Side-chain changes in a nanobody against a DUF1934 protein

The binder covered a surface of strands and adjoining loops on a DUF1934 domain-containing protein from Alloprevotella, where hydrophobic side chains lay among polar and charged ones. All structures and binding effects described here were computed, not measured.

Target sequence: MQTVTIHTRLITNVGGQTEKIQNTFKGTWGIRDNRHLLSYNEADNGGPTHVLFDMARAELRRMGQVRSRMTFVERERVNSRYITPHGALPMQIHTHRYQAAMSELGGRLEVSYALFLTGSHVSDNKLLIEWEVLN

Starting nanobody: QVQLVESGGGLVQPGGSLRLSCAASGFTFRYSQMNWYRQVPGQGLEWVTSIYGGGKTKYADSVKGRFTVSRDNPKSTVSLQMNSLKPEDTGVYYCMALVVSPDAEFHWGQGTQVTVSS

Folding the sequences together gives this model.
């Protein structure tokens, strides 16, 4: 496991309005069973976020007060659950494009997808995750 | 930090009306998508309506024509006017906000009870 700086950018379109969100975290990057693992903490969730990925797919898991698993596989619709204090909601991710690239100094993960909750379209998104090894 | 507080629930006879309110704080309200969900006894959460930052609205088929969602951006509030209420509308009504995050974070209020009964 190496210490990395992780930069996230999300461009999200909700009901015709676009928002852009950028964050920077300190986290870790490792390799397990031919897959890469990024781990970092988001201040507002109270628990870790894990991104497990390879060149074909990524899984983003939030393990705090809200628990979710988002699975990105290019041109596929993947169902999961979104766990709230009031119960579970069906969630679906429709991934349009998935691209991962990396070297020994860091990398980037780029995903465009649509999110559905309880069968209703919520948002259209472009997510960029970049990380770089700290000396 | 994010806080959503519902109010306005109660007991009403079939055919009656109620107006729910949701007071929001701790995030930039005017750009957020705000939603109403309900939990019917013995069932999971059901989406009722959404109102987007630009004011566009969407409704579940079961409530179209009877329910109207609105927002007051200066006051950071969302309202749900419920008319022609039916026993099937009975449940706990939750306000939900889509809050900006890389993986689409949803925040929920504590709920307000609506009971439609003779």
């Amino acid at each position: 496991m190496q210490t990395v700086t992780i930069h996230t950018r999300l461009i999200t379109n909700v009901g015709g309005q676009t928002e852009k969100i950028q964050n920077t975290f300190k986290g870790t990057w490792g390799i397990r069973d031919n897959r890469h693992l990024l781990s970092y903490n988001e201040a507002d969730n109270g628990g870790p976020t894990h991104v497990l990925f390879d060149m074909a797919r990524a899984e983003l898991r939030r393990m705090g007060q809200v628990r979710s698993r988002m699975t990105f596989v290019e041109r596929e619709r993947v169902n999961s659950r979104y766990i709230t204090p009031h119960g579970a909601l069906p969630m679906q991710i429709h991934t349009h494009r998935y691209q991962a690239a990396m070297s020994e100094l860091g990398g980037r993960l780029e995903v465009s997808y649509a999110l559905f909750l309880t069968g209703s379209h919520v948002s259209d998104n472009k997510l960029l995750i970049e990380w770089e090894v700290l000396n | 930090q994010v806080q959503l507080v519902e109010s306005g629930g109660g007991l009403v006879q079939p055919g009656g009306s109620l107006r729910l309110s949701c007071a929001a704080s701790g995030f930039t309200f005017r750009y957020s998508q705000m939603n109403w969900y309900r939990q019917v006894p013995g069932q999971g959460l059901e989406w009722v309506t959404s109102i987007y930052g630009g004011g566009k609205t969407k409704y579940a088929d079961s409530v179209k024509g009877r329910f109207t969602v609105s927002r007051d951006n200066p006051k950071s509030t969302v309202s749900l006017q419920m008319n022609s209420l039916k026993p099937e509308d009975t449940g706990v009504y939750y306000c939900m906000a889509l809050v900006v995050s890389p993986d689409a974070e949803f925040h929920w209020g504590q709920g307000t009870q609506v009971t439609v009964s003779s």

Numbering is sequential along each chain, not by an antibody scheme. Each candidate was compared with the parent sequence, the best design up to that point.

1. The D103T variant was predicted to bind better and became the parent sequence. In CDR3, the aspartate had formed a salt bridge with target R62 but lay near the negative charge of target E42. Threonine still touched target L60 and R62 and hydrogen-bonded to the arginine. Relief of the repulsion probably outweighed the lost ion pair.

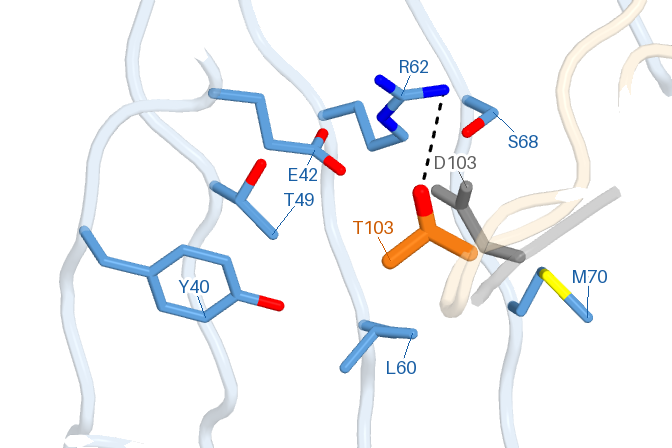
D103T near target E42, L60 and R62, with the old side chain gray, the new one orange and target residues blue. Each close-up shows one of several predicted models, with close polar atoms joined by dashes; the description keeps to bonds found in a majority of the models.

2. F106Y gave a predicted loss in affinity and was dropped. This CDR3 phenylalanine had rested against target Y82 and L117, with a backbone hydrogen bond to Y82. The variant could not be placed reliably on the target, so any cost of putting a hydroxyl among these groups remained conjecture.

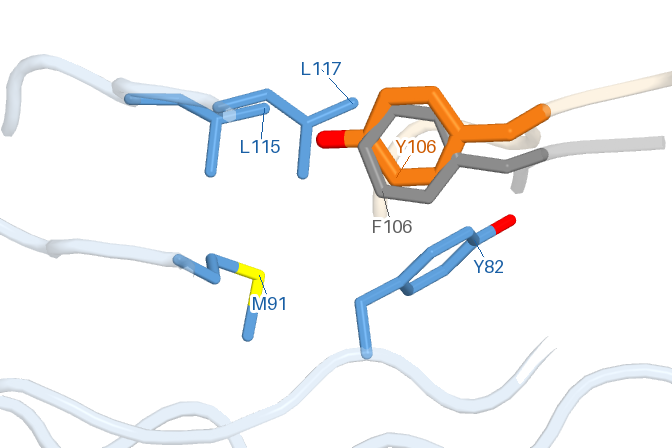
F106Y with target Y82, M91, L115 and L117.

3. Given Q33Y, S101W and F106Y, the model expected diminished binding, and the parent sequence stayed. Binder Q33 in CDR1 had touched target V14, while S101 in CDR3 had only grazed target L10 and R62. Again no dependable pose emerged. Since F106Y alone had done the same, the other two changes could not be judged.

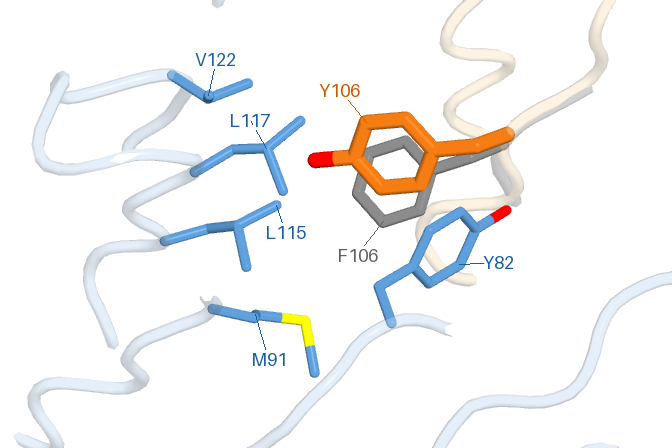
F106Y in candidate 3, with target Y82, L115, L117 and V122.

4. Q33L with K58R was predicted to leave the binder better able to bind, and both were carried forward. Leucine kept the contact with target V14 and added V122, a plausible hydrophobic match for two valines. In CDR2, the lysine had made no lasting contact and the arginine only brushed target S120. The contacts pointed toward leucine, but neither change was tested alone.

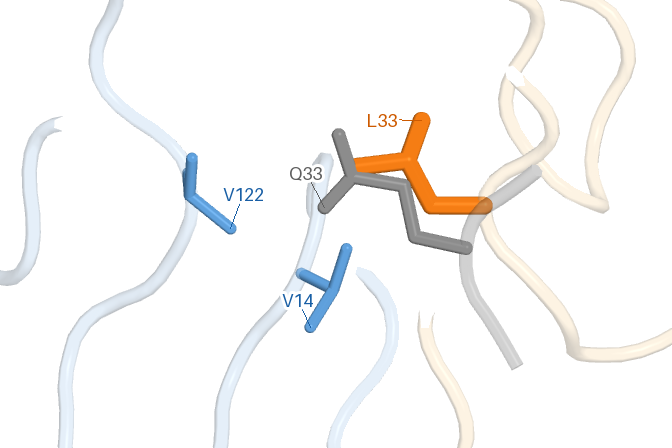
Q33L beside target V14 and V122.

5. V100L made no real difference to predicted affinity and was not kept. In CDR3, valine had touched target T12, E19 and I21, whereas leucine reached only the first two. The extra carbon apparently offered no advantage on this partly polar patch.

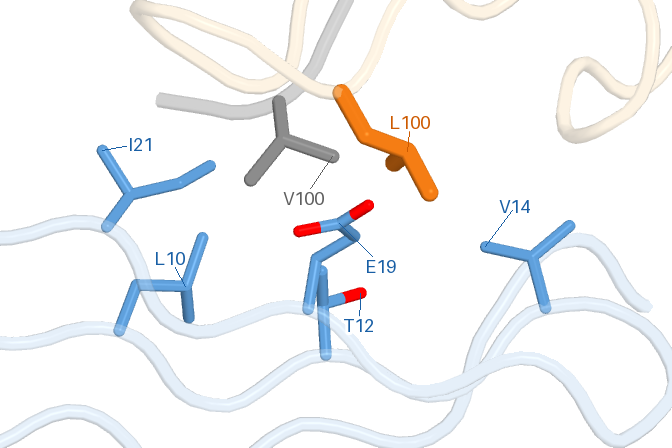
V100L with target T12, E19 and I21.

6. With Y52F, L98Y and A104L, binding was expected to improve, and all three entered the parent sequence. In CDR3, the small alanine had scarcely reached target R62 and L115. Leucine contacted target S68, M70, Y82, M91 and L115, and its backbone hydrogen-bonded to R62. Binder Y98 traded target V14 for L115 and V122, while F52 in CDR2 stayed against target V14 and G15. Binder R58 also gained a hydrogen bond to the target H121 backbone. Filling the largely hydrophobic pocket was a likely benefit, though it was not isolated.

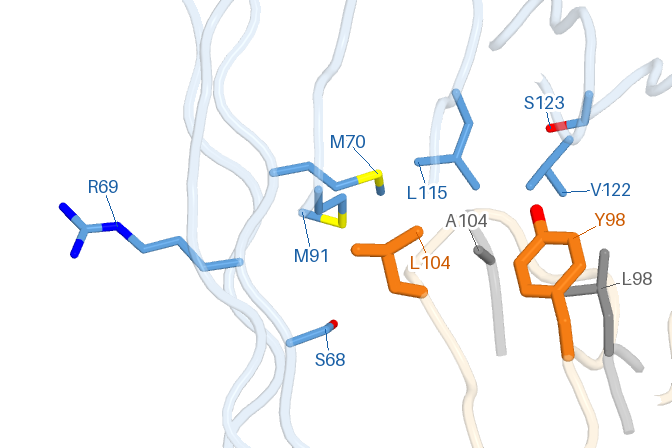
A104L and L98Y with target S68, M70, M91, L115 and V122.

7. The variant combining Y98I, T103I and E105Q, all in CDR3, was predicted to bind far worse and was discarded. Binder I98 kept target V122 but lost L115. Isoleucine at 103 could not hydrogen-bond to target R62, and neutral Q105 gave up the glutamate's salt bridge to it. Binder L104 also lost target S68 and M70. Removing two polar links to one arginine may have loosened the loop.

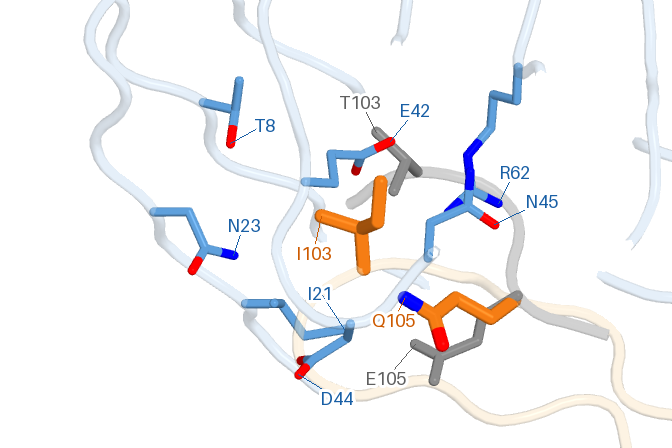
T103I and E105Q near target E42, D44, N45 and R62, with the old binder overlaid on the new pose.

8. R30Y, G54A and L104R together lowered the computed affinity and were not adopted. Binder positions 30 (CDR1) and 54 (CDR2) only skimmed target Q17, before and after. R104 lost all the leucine's pocket contacts and lay against target V66, while binder T103 lost its hydrogen bond to target R62. A charged side chain seemed poorly suited to the methionine-lined pocket.

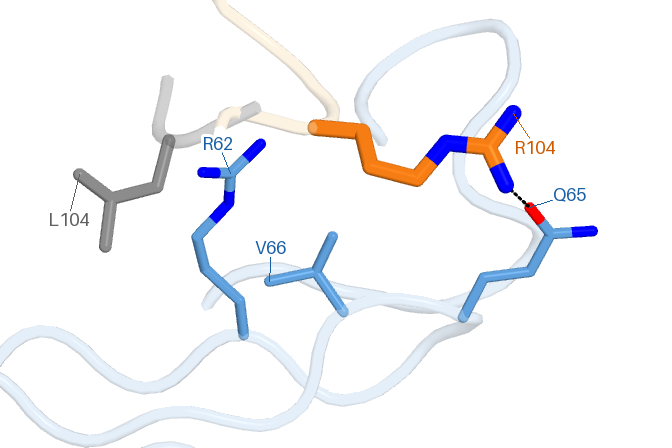
L104R near target R62, Q65 and V66, with the old binder overlaid on the new pose.

9. Given V100P, the model expected improved binding, and the change was carried forward. Proline kept the valine's contact with target T12 but lost I21, so its own contacts did not explain the gain. Elsewhere, binder P102 reached target T8, and framework W108 touched and hydrogen-bonded to target Y82, which binder L104 no longer contacted. Proline restricts the backbone and may have held CDR3 in a favorable shape.

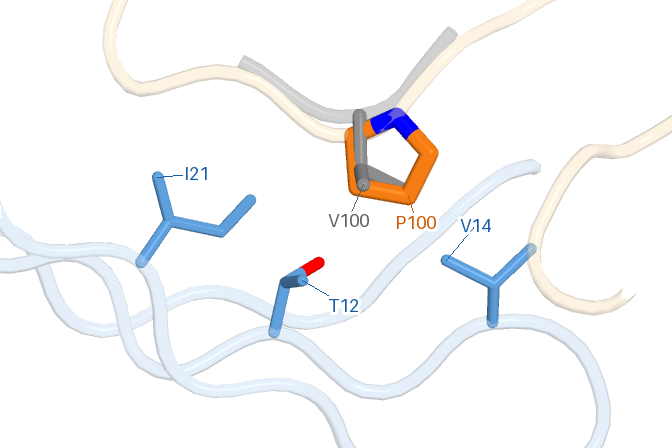
V100P with target T12, V14 and I21.

10. R58H, T103E and F106V were predicted to leave the binder less able to bind, so the parent sequence stood. Histidine lost the arginine's hydrogen bond to the target H121 backbone. Valine kept target Y82, adding a backbone hydrogen bond, but lost L117. Glutamate hydrogen-bonded to target Y40 and, through its backbone, to R62, yet returned a negative charge beside target E42. Any of the three could have contributed.

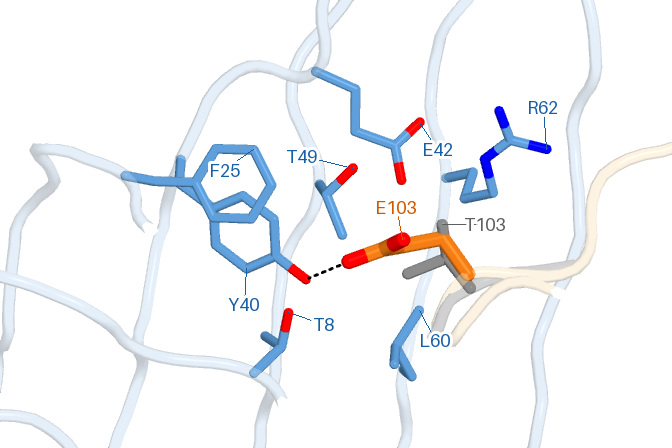
T103E among target Y40, E42, L60 and R62.

11. Y31R, F52I and G54Y left the modelled affinity about the same and were not retained. In CDR1, arginine kept the tyrosine's contact with target E19 and added a salt bridge. Binder I52 touched target V14 and G15 as phenylalanine had, and Y54 lay against target Q17 while keeping the backbone hydrogen bond to it. Possibly offsetting these additions, binder L33 swapped target V122 for V14, and framework Y37 lost a hydrogen bond to target T118.

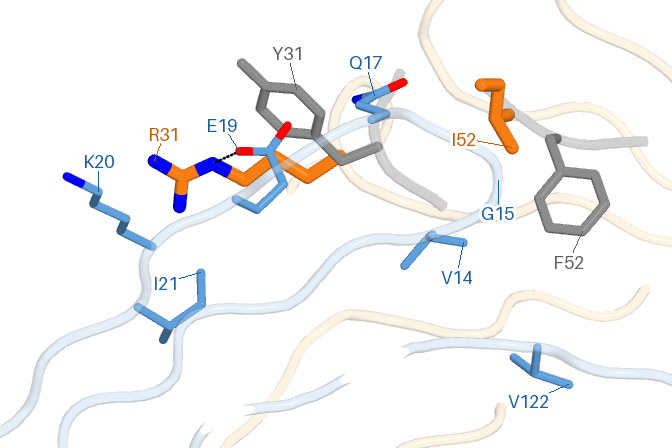
F52I and Y31R with target V14, G15, Q17 and E19.

12. With Y31F, E105Q and F106R, greatly diminished binding was expected, and the changes were dropped. The binder took a different pose. Its residue 31 moved from target E19 to L117, S120 and V122, and Q105 lay against target I21 with no salt bridge to R62. Binder R106 abandoned target Y82 and L117 to hydrogen-bond with Q65 and the D44 backbone. Losing neighboring ionic and aromatic anchors may have unseated CDR3.

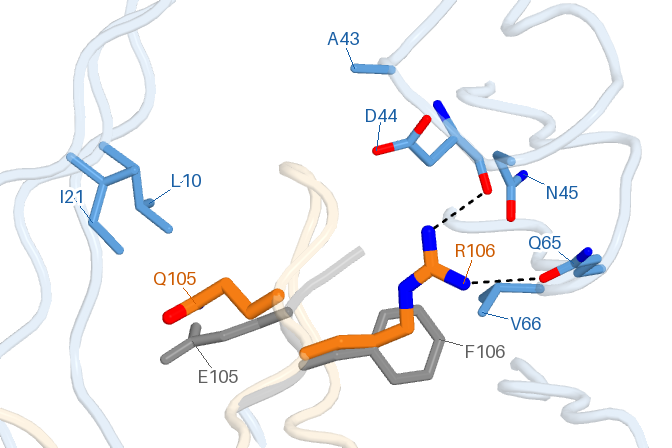
F106R and E105Q near target I21, D44 and Q65, with the old binder overlaid on the new pose.

13. The R58N and L104R variant was predicted to bind far worse and was set aside. The shorter asparagine lost the hydrogen bond to the target H121 backbone. Binder R104 again lay outside the pocket, this time touching target D44 and hydrogen-bonding to Q65. These polar contacts apparently did not replace the leucine's burial, although R58N may have shared the cost.

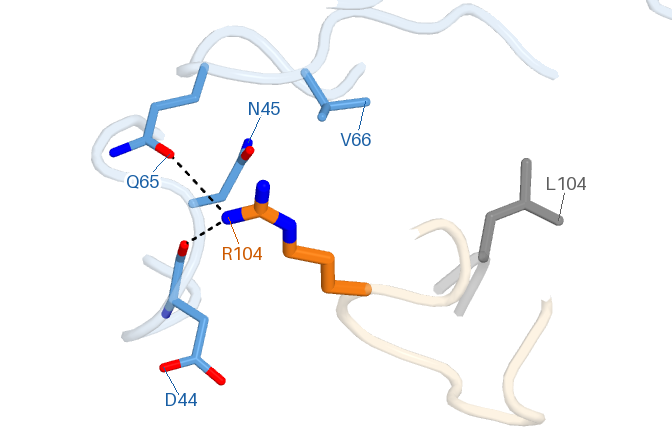
L104R near target D44, N45 and Q65, with the old binder overlaid on the new pose.

14. H107M was predicted to lower affinity and was not kept. This CDR3 histidine had only grazed target V66, and methionine found no stable partner. However, binder P102 lost target T8 and I21, and W108 lost its hydrogen bond to target Y82, suggesting an indirect effect on loop shape.

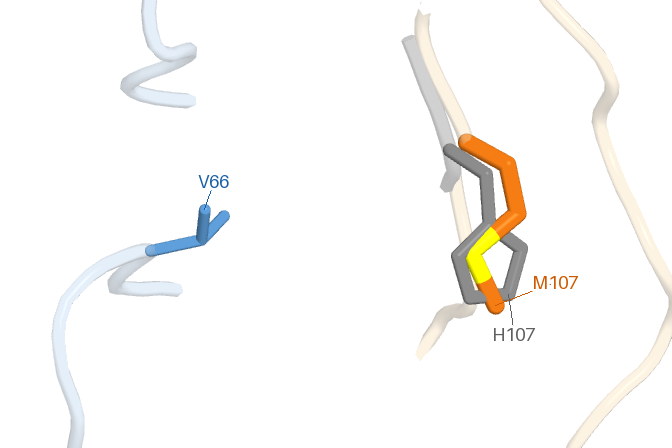
H107M near target V66.

15. Given F52Y and L104V, the model expected diminished binding, and the parent sequence was retained. The restored tyrosine kept target V14 and G15 and hydrogen-bonded to the H121 backbone, while binder R58 shifted from there to target S120. Valine kept the backbone bond to target R62, touched M70 and M91 and gained Y82, but lost S68 and L115. It may have underfilled the pocket, though the two changes were not separated.

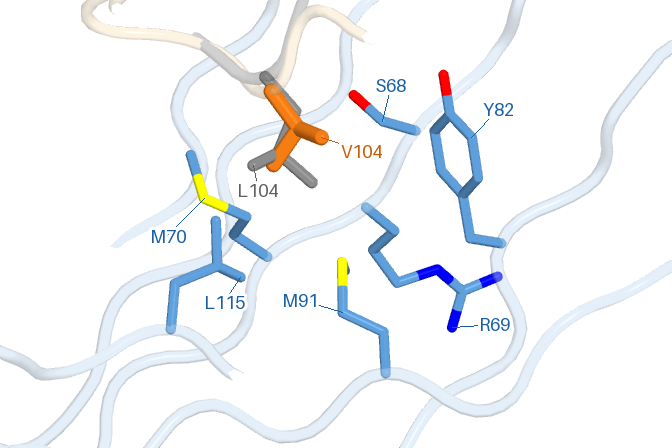
L104V with target S68, M70, Y82, M91 and L115.

The best design was candidate 9, carrying Q33L, Y52F, K58R, L98Y, V100P, D103T and A104L. It was predicted to bind far better than the starting nanobody, with a confidently modelled interface.

Final sequence: QVQLVESGGGLVQPGGSLRLSCAASGFTFRYSLMNWYRQVPGQGLEWVTSIFGGGKTRYADSVKGRFTVSRDNPKSTVSLQMNSLKPEDTGVYYCMAYVPSPTLEFHWGQGTQVTVSS

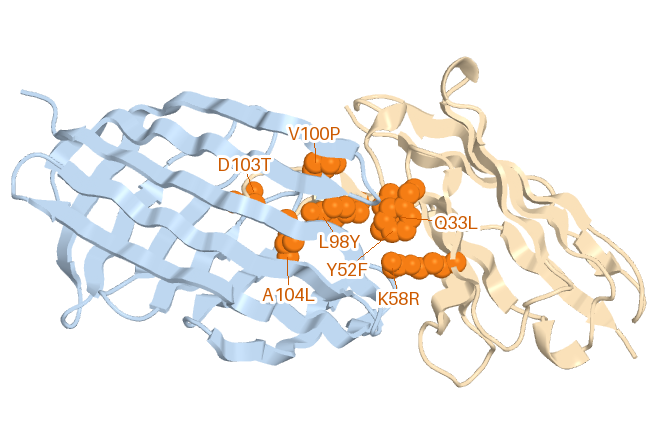
The final complex, with the target pale blue, the binder pale orange and side chains that differ from the start as orange spheres.

The predictions favored an interface centered on CDR3, with target R62 met by a neutral hydrogen-bonding threonine at binder position 103 and a glutamate at 105. They also favored leucine at 104 against target M70, M91 and L115, phenylalanine at 106 against target Y82 and L117, tyrosine at 98 against target L115 and V122, and proline at 100. Outside CDR3, the preferred design placed a hydrophobic residue at 33 beside target V122 and a long arginine at 58 reaching the target H121 backbone. Unchanged framework residues, including Y37, L45 and W108, covered the region around target H86 and L89.

The predictions argued against a negative charge at binder position 103 beside target E42, tyrosine at 106 and methionine at 107. On the less direct evidence of combined changes, they also disfavored arginine or a smaller side chain at 104, loss of the charge at 105, and nonaromatic residues at 106.